# Shaping a nanobody against a Micromonospora acetyltransferase

The surface this nanobody covers is mostly beta strands and their neighbouring loops, with a little helix at one side. Acidic side chains sit among hydrophobic patches and arginines. It belongs to a predicted GNAT superfamily acetyltransferase from Micromonospora, and the sequence shown may be just one domain. Every structure and binding effect here is computed rather than measured.

The target: MSSEEQALVAEELIDSVERGRFELYRDGELVGWLYYTHLKPNRYALRHTEVESSHQHQGVAGAMVRRVFDEIRAREGTITAICPFVVEFLSRTTTYADLIDARHPGYSDRAAAESAQAKTGG

The starting nanobody: DVQLVESGGGVVQPGGSLRLSCVASGYTISDFVMGWYRQAPGKEREKVAHIISNDHLFYADSAKGRFTISRDESKNTVYLQMNSLRPEDTAAYYCRAQDFDTGKKYWGQGTLVTVSS

Predicted starting complex, target first:
């Protein structure tokens, strides 16, 4: 049993300032994207996460969120957790707790984040 | 309606060169990740190259060093320059556009490349 599709792929996170989102690419293919808004120059409100339909259930959203957090940390920035996926991700670990903005942390409860997303859809 | 029309395929000897073109209509190519795929008879379709922006390109291992993807926004056209062609490069070549906003994928009808002596 050696034909594992766990082969390392070239993975790249691109910050698309014009589209207001981080974009994850695997071997040049767009696989996921995470919309953000700047509350201030280094404060990122992480609003919405999407995974391209043919790459769902392959760990894309988690991989992307980790890379986004690493990038924001490298920029000495903070996050406001709006996106329900980001809220849930943060609830499962303390590794990135230092990135949460002290004054504008966002949601800590996925259900509250989901409810807020439903309101903005109208 | 996104429409993609490939051209530039043909028969060429090993070691030769071809340039494929993909003309897009109904949209602006800068709104899409543009790419080339190929499918040899009896094989699965495979990535060849993608262009995300002029600073972000991807090449499959089989294409590195021999093929160059590029685009001309003024002509709404994507190119694949293929050099040092080998019999293994024989395939139908397809242009693909992936919408940055939705991730939706659109395919051309293909252009045939045959590399044989």
């Amino acid at each position: 049993m050696s034909s594992e599709e766990q082969a390392l792929v070239a993975e790249e996170l691109i910050d698309s300032v014009e589209r207001g989102r981080f974009e994850l690419y695997r071997d040049g293919e767009l696989v996921g994207w995470l919309y953000y808004t700047h509350l201030k120059p280094n404060r990122y409100a992480l609003r919405h996460t999407e995974v391209e339909s043919s790459h769902q259930h392959q760990g894309v959203a988690g991989a992307m969120v980790r890379r986004v957090f690493d990038e924001i940390r490298a920029r000495e920035g903070t996050i406001t957790a709006i996106c329900p996926f980001v809220v849930e991700f943060l609830s499962r670990t303390t590794t990135y707790a230092d990135l949460i903005d002290a004054r504008h942390p966002g949601y800590s409860d996925r259900a509250a984040a989901e409810s807020a997303q439903a309101k903005t859809g109208g | 309606d996104v429409q993609l029309v490939e051209s530039g395929g043909g028969v060429v000897q090993p070691g030769g060169s071809l340039r494929l073109s993909c003309v897009a209509s109904g949209y602006t190519i800068s709104d899409f990740v543009m790419g080339w795929y190929r499918q040899a008879p009896g094989k699965e379709r495979e990535k060849v190259a993608h262009i995300i922006s002029n600073d972000h390109l991807f090449y499959a291992d089989s294409a590195k060093g021999r093929f160059t993807i590029s685009r001309d926004e003024s002509k709404n056209t994507v190119y694949l320059q293929m050099n040092s062609l080998r019999p293994e490069d024989t395939a139908a070549y397809y242009c693909r556009a992936q919408d940055f906003d939705t991730g939706k994928k659109y395919w051309g009808q293909g252009t045939l490349v045959t590399v044989s002596s």

Numbering runs sequentially along each chain and follows no antibody scheme. At the start, the nanobody's CDR2 loop lies over the target's Ile14, Tyr25 and Gly28, while CDR3 reaches from the target's Arg19 to its Glu52. Lys47, in the nanobody's framework, pairs with target Glu29. A script chooses the changes to the nanobody, and each mutant is built on and compared with the baseline, the best design so far.

1. Q: How should aspartate 101 to tryptophan rank against the baseline? A: Below it, in predicted binding. Asp101, in CDR3, only grazes the target's Arg21 and Trp33. With tryptophan there, no reliable bound structure emerges, so contacts cannot explain the loss. The starting design remains the baseline.

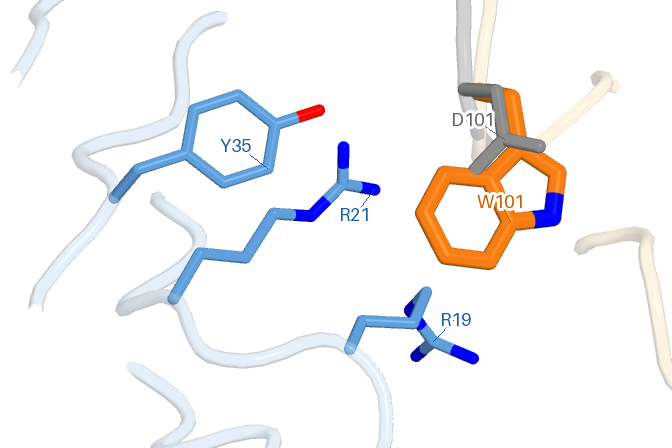
Aspartate 101 to tryptophan near Arg19, Arg21 and Tyr35, with the old side chain gray, the new one orange and target residues blue. Dashes in these pictures mark polar contacts in a single prediction; the text goes by what most predictions agree on, which may be fewer bonds.

2. Q: What is the expected affinity change for histidine 50 to threonine? A: A large predicted increase. His50, in CDR2, hydrogen-bonds to the backbone of target Gly28 and rests against Gly28 and Glu29. Threonine keeps the bond and the Gly28 contact but no longer presses on Glu29. A smaller polar side chain may fit this tight spot more comfortably. Thr50 joins the baseline.

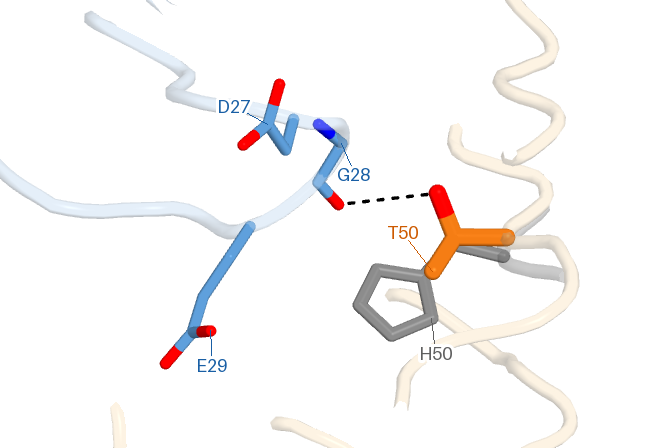
Histidine 50 to threonine beside target Asp27, Gly28 and Glu29.

3. Q: Keep, cut or indifferent on isoleucine 52 to phenylalanine with phenylalanine 58 to asparagine? A: Cut; predicted binding is far worse. In CDR2, Ile52 sits against the target's Ile14 and Tyr25, and Phe58 covers its Asp27 and Gly28. The mutant has no dependable placement on the target. Crowding at 52 or the missing ring at 58 could be responsible.

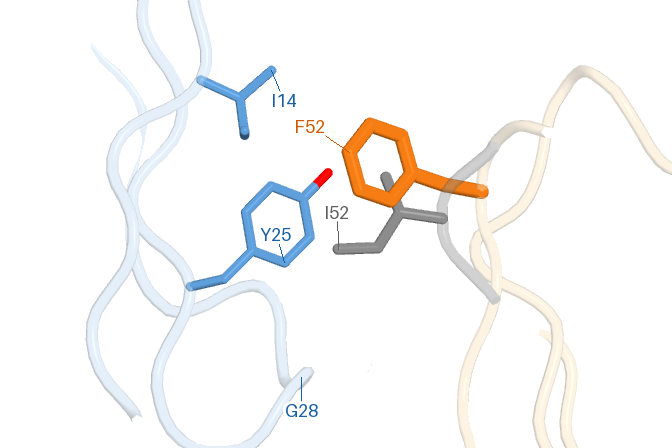
Isoleucine 52 to phenylalanine beside target Ile14, Tyr25 and Gly28.

4. Q: Would threonine 28 to serine with aspartate 101 to tryptophan be worth keeping? A: Yes, modelled binding improves. Position 28, in CDR1, makes no lasting contact either way. Trp101 now lies against target Arg19, a natural partner for an aromatic ring. The same tryptophan fared worse in mutant 1, without Thr50 or Ser28, so context seems to matter, and neither change can claim this gain alone. Both join the baseline.

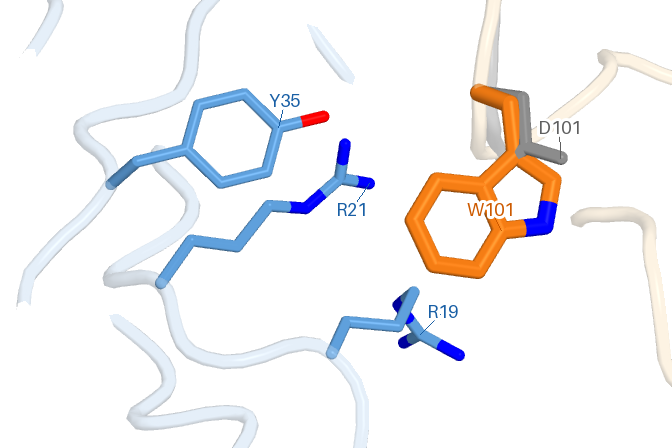
Aspartate 101 to tryptophan near target Arg19, Arg21 and Tyr35.

5. Q: Where does valine 33 to isoleucine with tryptophan 101 to aspartate rank? A: Below the baseline, by prediction. In CDR1, Val33 brushes the target's Tyr25, Gly28 and Leu30, and the larger isoleucine settles against Tyr25 and Leu30. Meanwhile, Asp101 gives up the contact with target Arg19. Either change could carry the cost, and both are dropped.

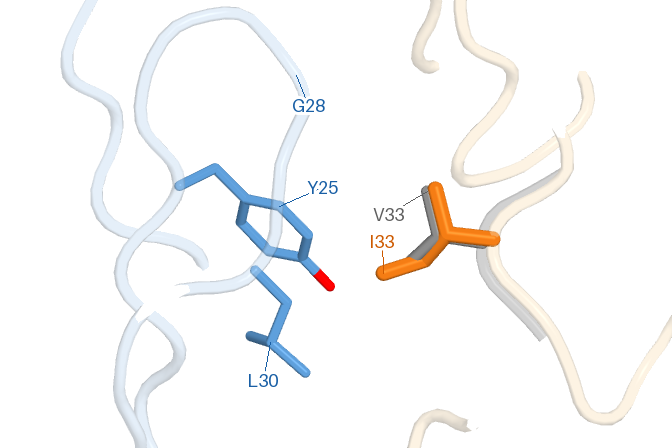
Valine 33 to isoleucine beside target Tyr25, Gly28 and Leu30.

6. Q: What affinity change is expected for isoleucine 52 to tyrosine with phenylalanine 58 to leucine? A: A large predicted decrease. Leucine keeps position 58 hydrophobic, yet the complex again cannot be modelled with confidence. The ring at 52 may be too bulky for the target's Ile14 and Tyr25, or leucine may cover its Gly28 poorly.

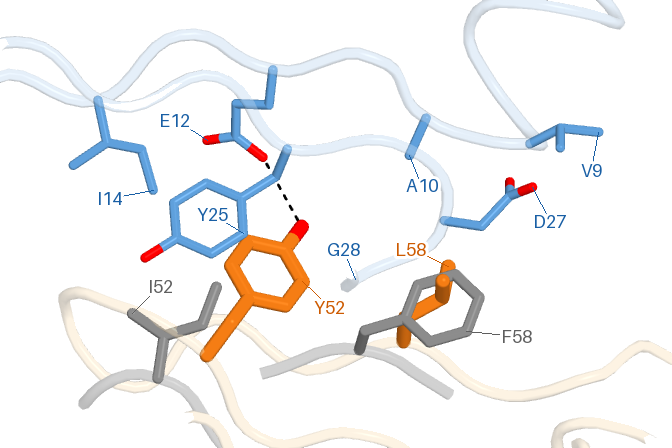
Isoleucine 52 to tyrosine and phenylalanine 58 to leucine near target Ile14, Tyr25, Asp27 and Gly28.

7. Q: What is the call on aspartate 99 to tryptophan? A: Keep; predicted binding improves. Old and new side chains at this CDR3 position only skim target Leu30, so contacts do not explain the gain. Removing a negative charge near an acidic surface might help, as might a steadier loop. Trp99 joins the baseline.

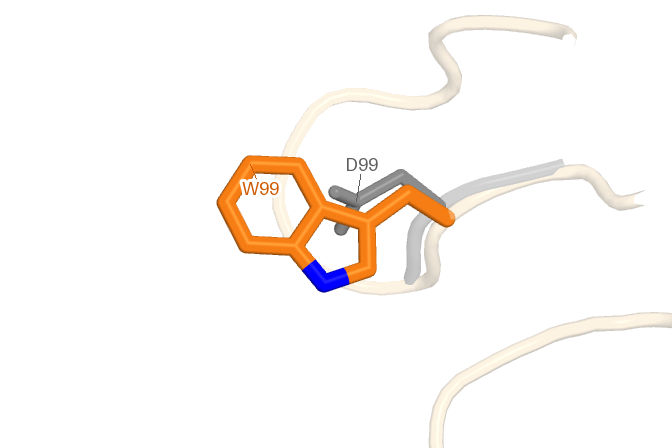
Aspartate 99 to tryptophan, with no target residue close enough to draw.

8. Q: Would glycine 103 to lysine be worth adopting? A: No, computed binding declines sharply. Gly103, in CDR3, lies lightly against the target's Trp33 and Glu52. Lysine grazes target Val51, Glu52 and Ser53 without forming a salt bridge. The nanobody's Tyr37 and Lys47 gain contacts with target Glu29, but its Lys105 loses the salt bridge to that glutamate and the hydrogen bond to target Ser54. The added side chain may unsettle the loop.

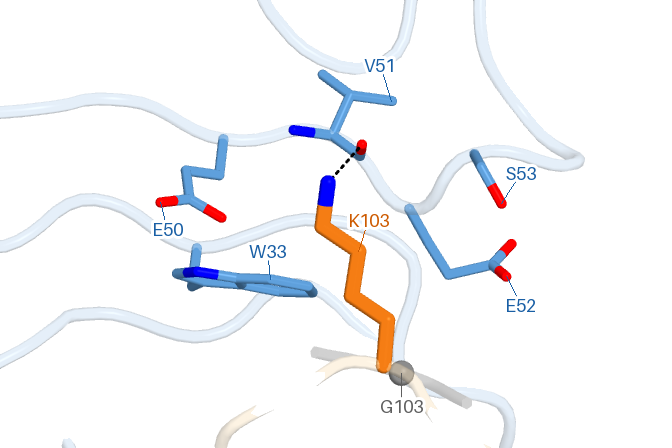
Glycine 103 to lysine near target Trp33, Val51, Glu52 and Ser53.

9. Q: How should phenylalanine 58 to lysine with glycine 103 to proline rank? A: Far below the baseline in predicted binding. Lys58 still touches target Gly28 but leaves Asp27, which forms a salt bridge with the nanobody's Lys47. Pro103 presses against target Trp33 and Glu52. However, the nanobody's Thr50 loses its hydrogen bond, and its Lys105 lets go of target Glu52 and Ser54. Those losses plausibly outweigh the new contacts.

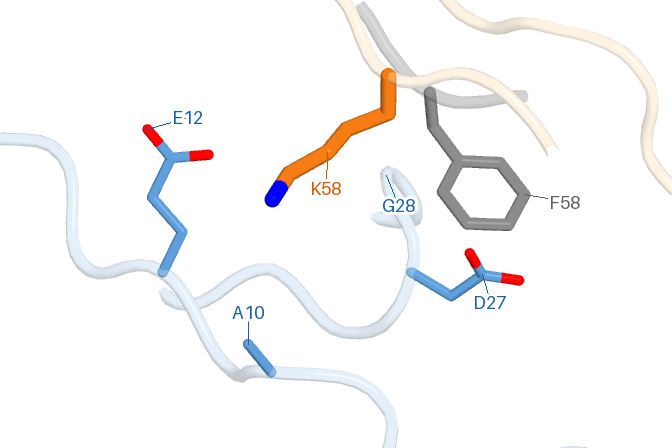
Phenylalanine 58 to lysine near target Glu12, Asp27 and Gly28.

10. Q: What should histidine 56 to tyrosine with lysine 105 to tyrosine do to affinity? A: Lower it, the prediction says. In CDR2, Tyr56 stays against target Ile14 but lacks histidine's hydrogen bond to Glu12. In CDR3, Tyr105 trades salt bridges with target Glu29 and Glu52, and the bond to Ser54, for a hydrogen bond to Glu29. Other nanobody residues close in on that glutamate, apparently without making up the difference.

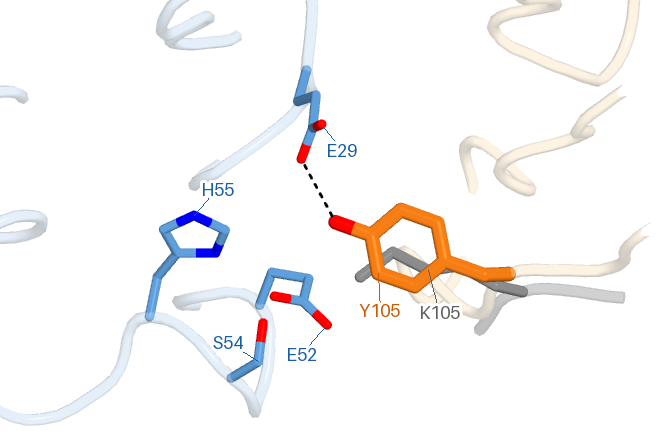
Lysine 105 to tyrosine among target Glu29, Glu52, Ser54 and His55.

11. Q: Keep, cut or indifferent on leucine 57 to proline? A: Indifferent; predicted binding is about flat. This CDR2 position has no consistent contact with the target before or after. Nearby, the nanobody's Ile52 slips off target Ile14 at no clear cost. The baseline keeps its leucine.

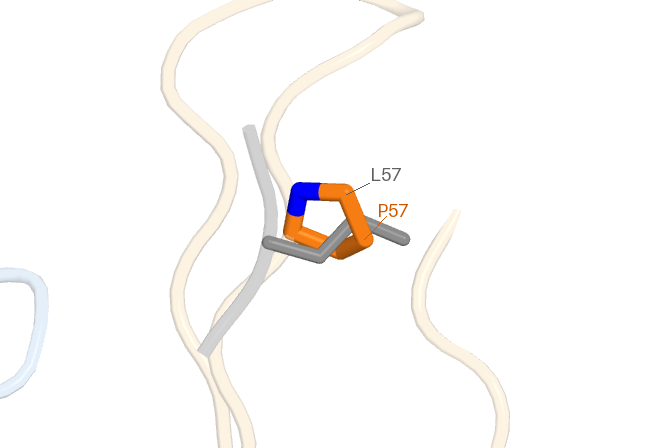
Leucine 57 to proline, with no target residue near enough to show.

12. Q: Would isoleucine 52 to phenylalanine with phenylalanine 58 to isoleucine be worth keeping? A: No, predicted binding falls steeply. Swapping these side chains preserves overall hydrophobicity, yet leaves no trustworthy bound arrangement. Shape seems to matter over the target's Ile14, Tyr25 and Gly28, though mutants 3, 6 and 12 cannot separate the two positions.

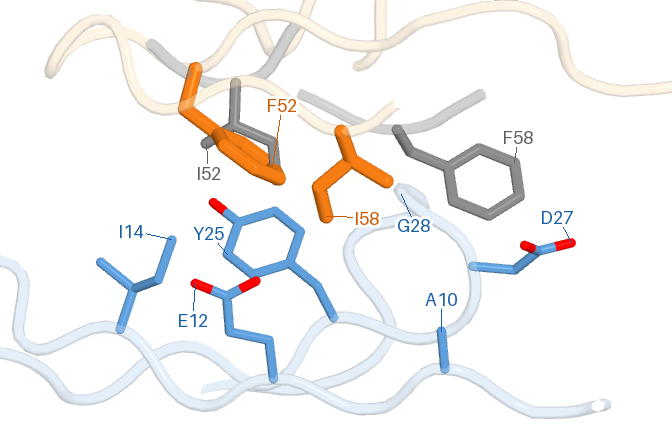
Isoleucine 52 to phenylalanine and phenylalanine 58 to isoleucine near target Ile14, Tyr25, Asp27 and Gly28.

13. Q: Where does phenylalanine 100 to arginine with threonine 102 to isoleucine rank? A: Far below the baseline, as modelled. In CDR3, Phe100 lies against target Arg19, and its backbone hydrogen-bonds to Arg21. Arginine keeps both contacts and adds a salt bridge to target Glu23 and a hydrogen bond to Tyr25, but puts positive charge beside Arg19. Ile102, like threonine, hardly reaches target Trp33 and Glu52. Repulsion may contribute, as may the lost salt bridge between the nanobody's Lys105 and target Glu52.

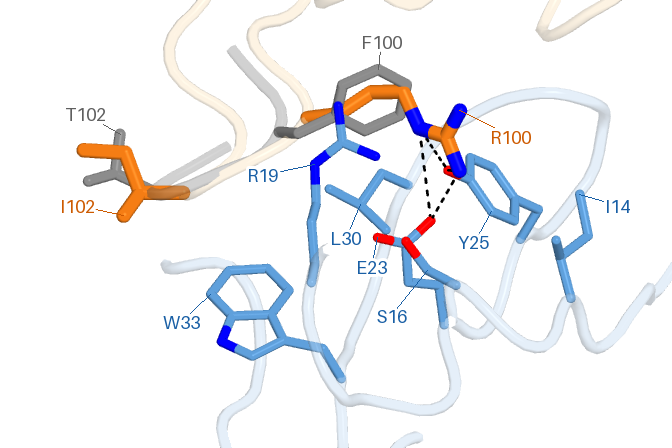
Phenylalanine 100 to arginine and threonine 102 to isoleucine near target Arg19, Glu23, Tyr25 and Trp33.

14. Q: What is the expected affinity change for glutamine 98 to phenylalanine? A: A predicted decrease. Gln98, in CDR3, rests on target Leu30 and hydrogen-bonds to its backbone. Phenylalanine touches target Leu30 and Glu52 but cannot make that bond, and the nanobody's Lys105 loses its links to target Glu29 and Ser54. Extra packing seems a poor substitute for these polar contacts.

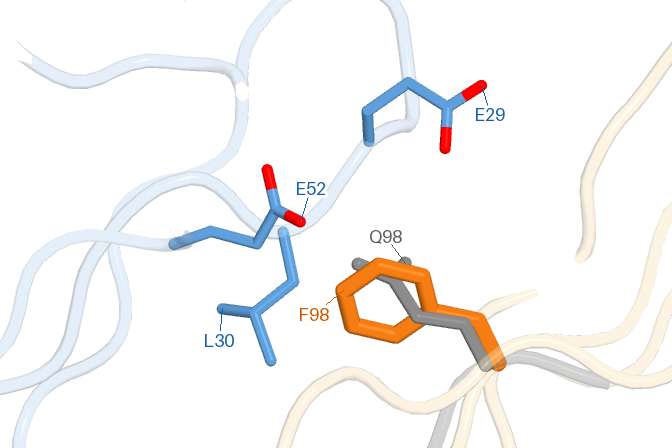
Glutamine 98 to phenylalanine beside target Glu29, Leu30 and Glu52.

15. Q: What is the call on valine 33 to alanine? A: Cut; computed binding worsens. Alanine loses valine's light touch on the target's Tyr25, Gly28 and Leu30, and the nanobody's Thr50 loses its hydrogen bond to the Gly28 backbone. Valine may fill space that helps hold its neighbour in position.

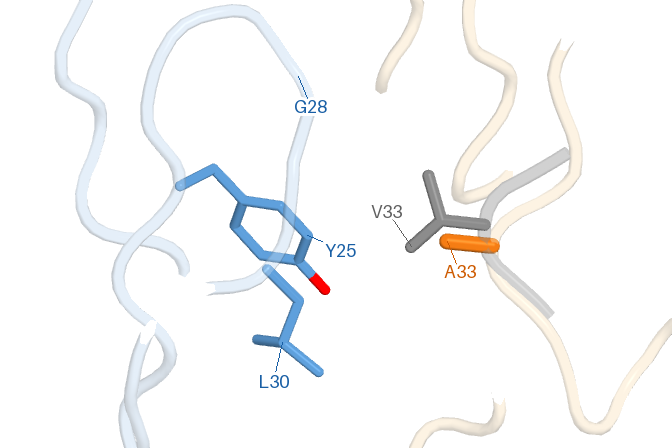
Valine 33 to alanine beside target Tyr25, Gly28 and Leu30.

16. Q: Would phenylalanine 100 to serine with threonine 102 to asparagine be worth adopting? A: No, predicted binding declines. Ser100 keeps the backbone bond to target Arg21, and the nanobody's Trp101 adds its own, but serine no longer lies against target Arg19. Asn102 stays at the fringe of the interface. The missing ring is a plausible cause, though it is not tested alone here.

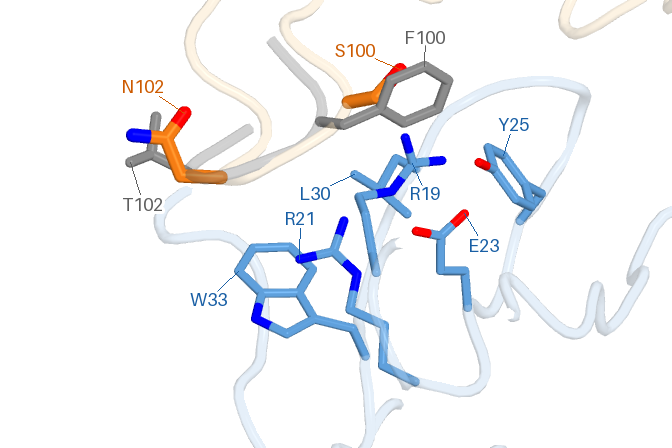
Phenylalanine 100 to serine and threonine 102 to asparagine near target Arg19, Arg21 and Trp33.

17. Q: How should phenylalanine 100 to tyrosine rank? A: Below the baseline in predicted binding. Tyrosine keeps both the packing against target Arg19 and the backbone bond to Arg21, so the contacts leave this result unexplained. Its hydroxyl may be awkward to accommodate without a partner.

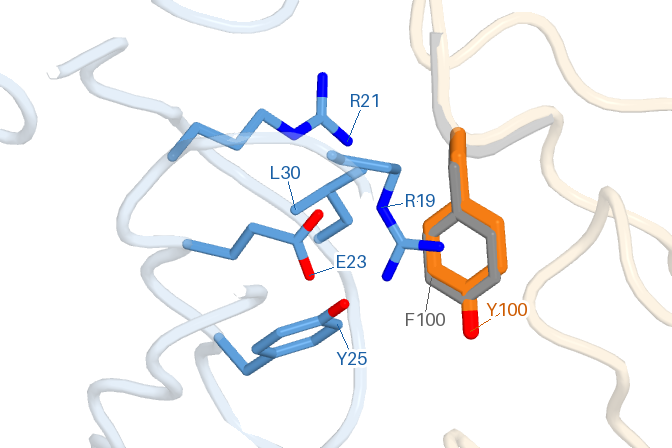
Phenylalanine 100 to tyrosine among target Arg19, Arg21, Glu23, Tyr25 and Leu30.

18. Q: What affinity change is expected for phenylalanine 100 to proline with threonine 102 to serine? A: A large predicted decrease. Pro100 retains the contacts with target Arg19 and Arg21, while Ser102 only brushes target Trp33. Farther off, the nanobody's Lys47 moves its backbone bond from target Asp27 to Arg26, its Thr50 loses the Gly28 bond, and its Arg96 loses a salt bridge with target Glu29. A reshaped CDR3 may shift the whole nanobody.

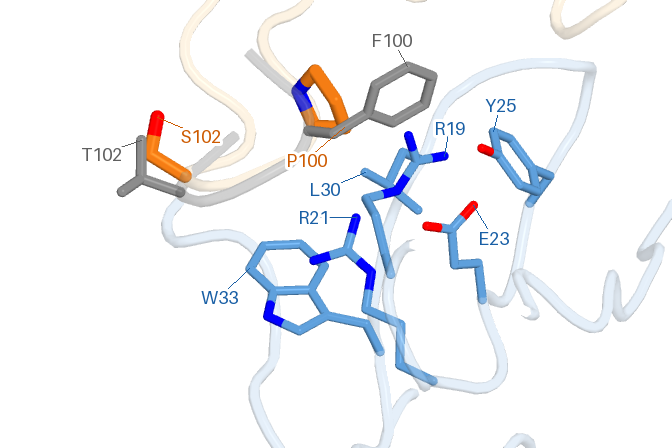
Phenylalanine 100 to proline and threonine 102 to serine near target Arg19, Arg21 and Trp33.

19. Q: Keep, cut or indifferent on tryptophan 101 to aspartate? A: Indifferent; predicted binding barely moves. Aspartate gives up the packing against target Arg19 and just grazes Arg21 and Trp33. That packing seems dispensable in this background, which hints that isoleucine 33 was the liability in mutant 5, although that mutant lacked Trp99. The baseline keeps Trp101.

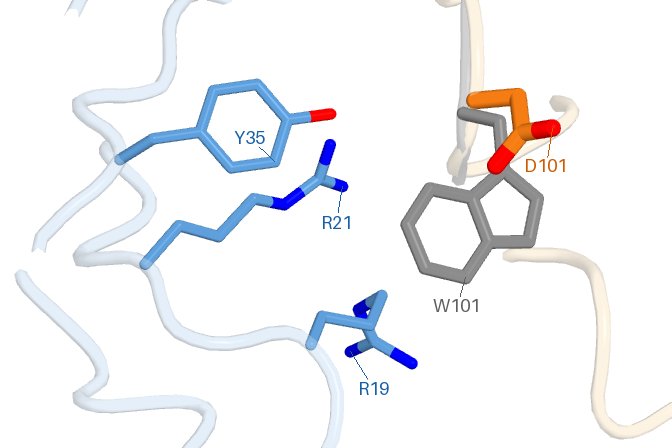
Tryptophan 101 to aspartate near target Arg19, Arg21 and Tyr35.

The best design overall is mutant 7, which carries threonine 28 to serine, histidine 50 to threonine, aspartate 99 to tryptophan and aspartate 101 to tryptophan. Its interface is modelled with confidence, and it is predicted to bind far better than the start.

The final nanobody: DVQLVESGGGVVQPGGSLRLSCVASGYSISDFVMGWYRQAPGKEREKVATIISNDHLFYADSAKGRFTISRDESKNTVYLQMNSLRPEDTAAYYCRAQWFWTGKKYWGQGTLVTVSS

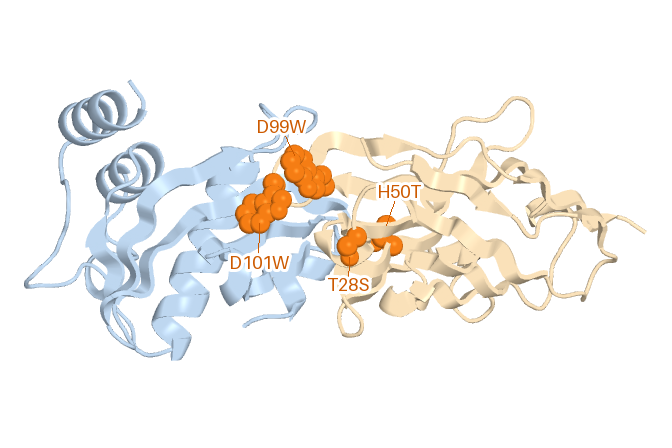
The final complex, with the target pale blue, the nanobody pale orange and side chains that differ from the start as orange spheres.

So what does this target want? The predictions favor positive charge around its Glu29 and Glu52, supplied by the nanobody's Lys47, Arg96 and Lys105. They also favor polar side chains that reach the target's backbone: a compact Thr50 at Gly28, the clearest single gain, and Gln98 at Leu30.

On the hydrophobic side, they favor keeping the nanobody's branched Ile52 over target Ile14 and Tyr25, its aromatic Phe58 over Asp27 and Gly28, and its His56 bonded to Glu12, though these were only changed in pairs. Phenylalanine is the preferred nanobody residue at 100, against target Arg19, with valine at 33 and glycine at 103. Tryptophan at 99 helps for unclear reasons, while tryptophan at 101 looks optional in the final design.

The predictions argue against reshuffling the side chains at 52 and 58, placing positive charge beside target Arg19, and gaining new contacts at the expense of the polar links made by the nanobody's Thr50, Gln98 and Lys105.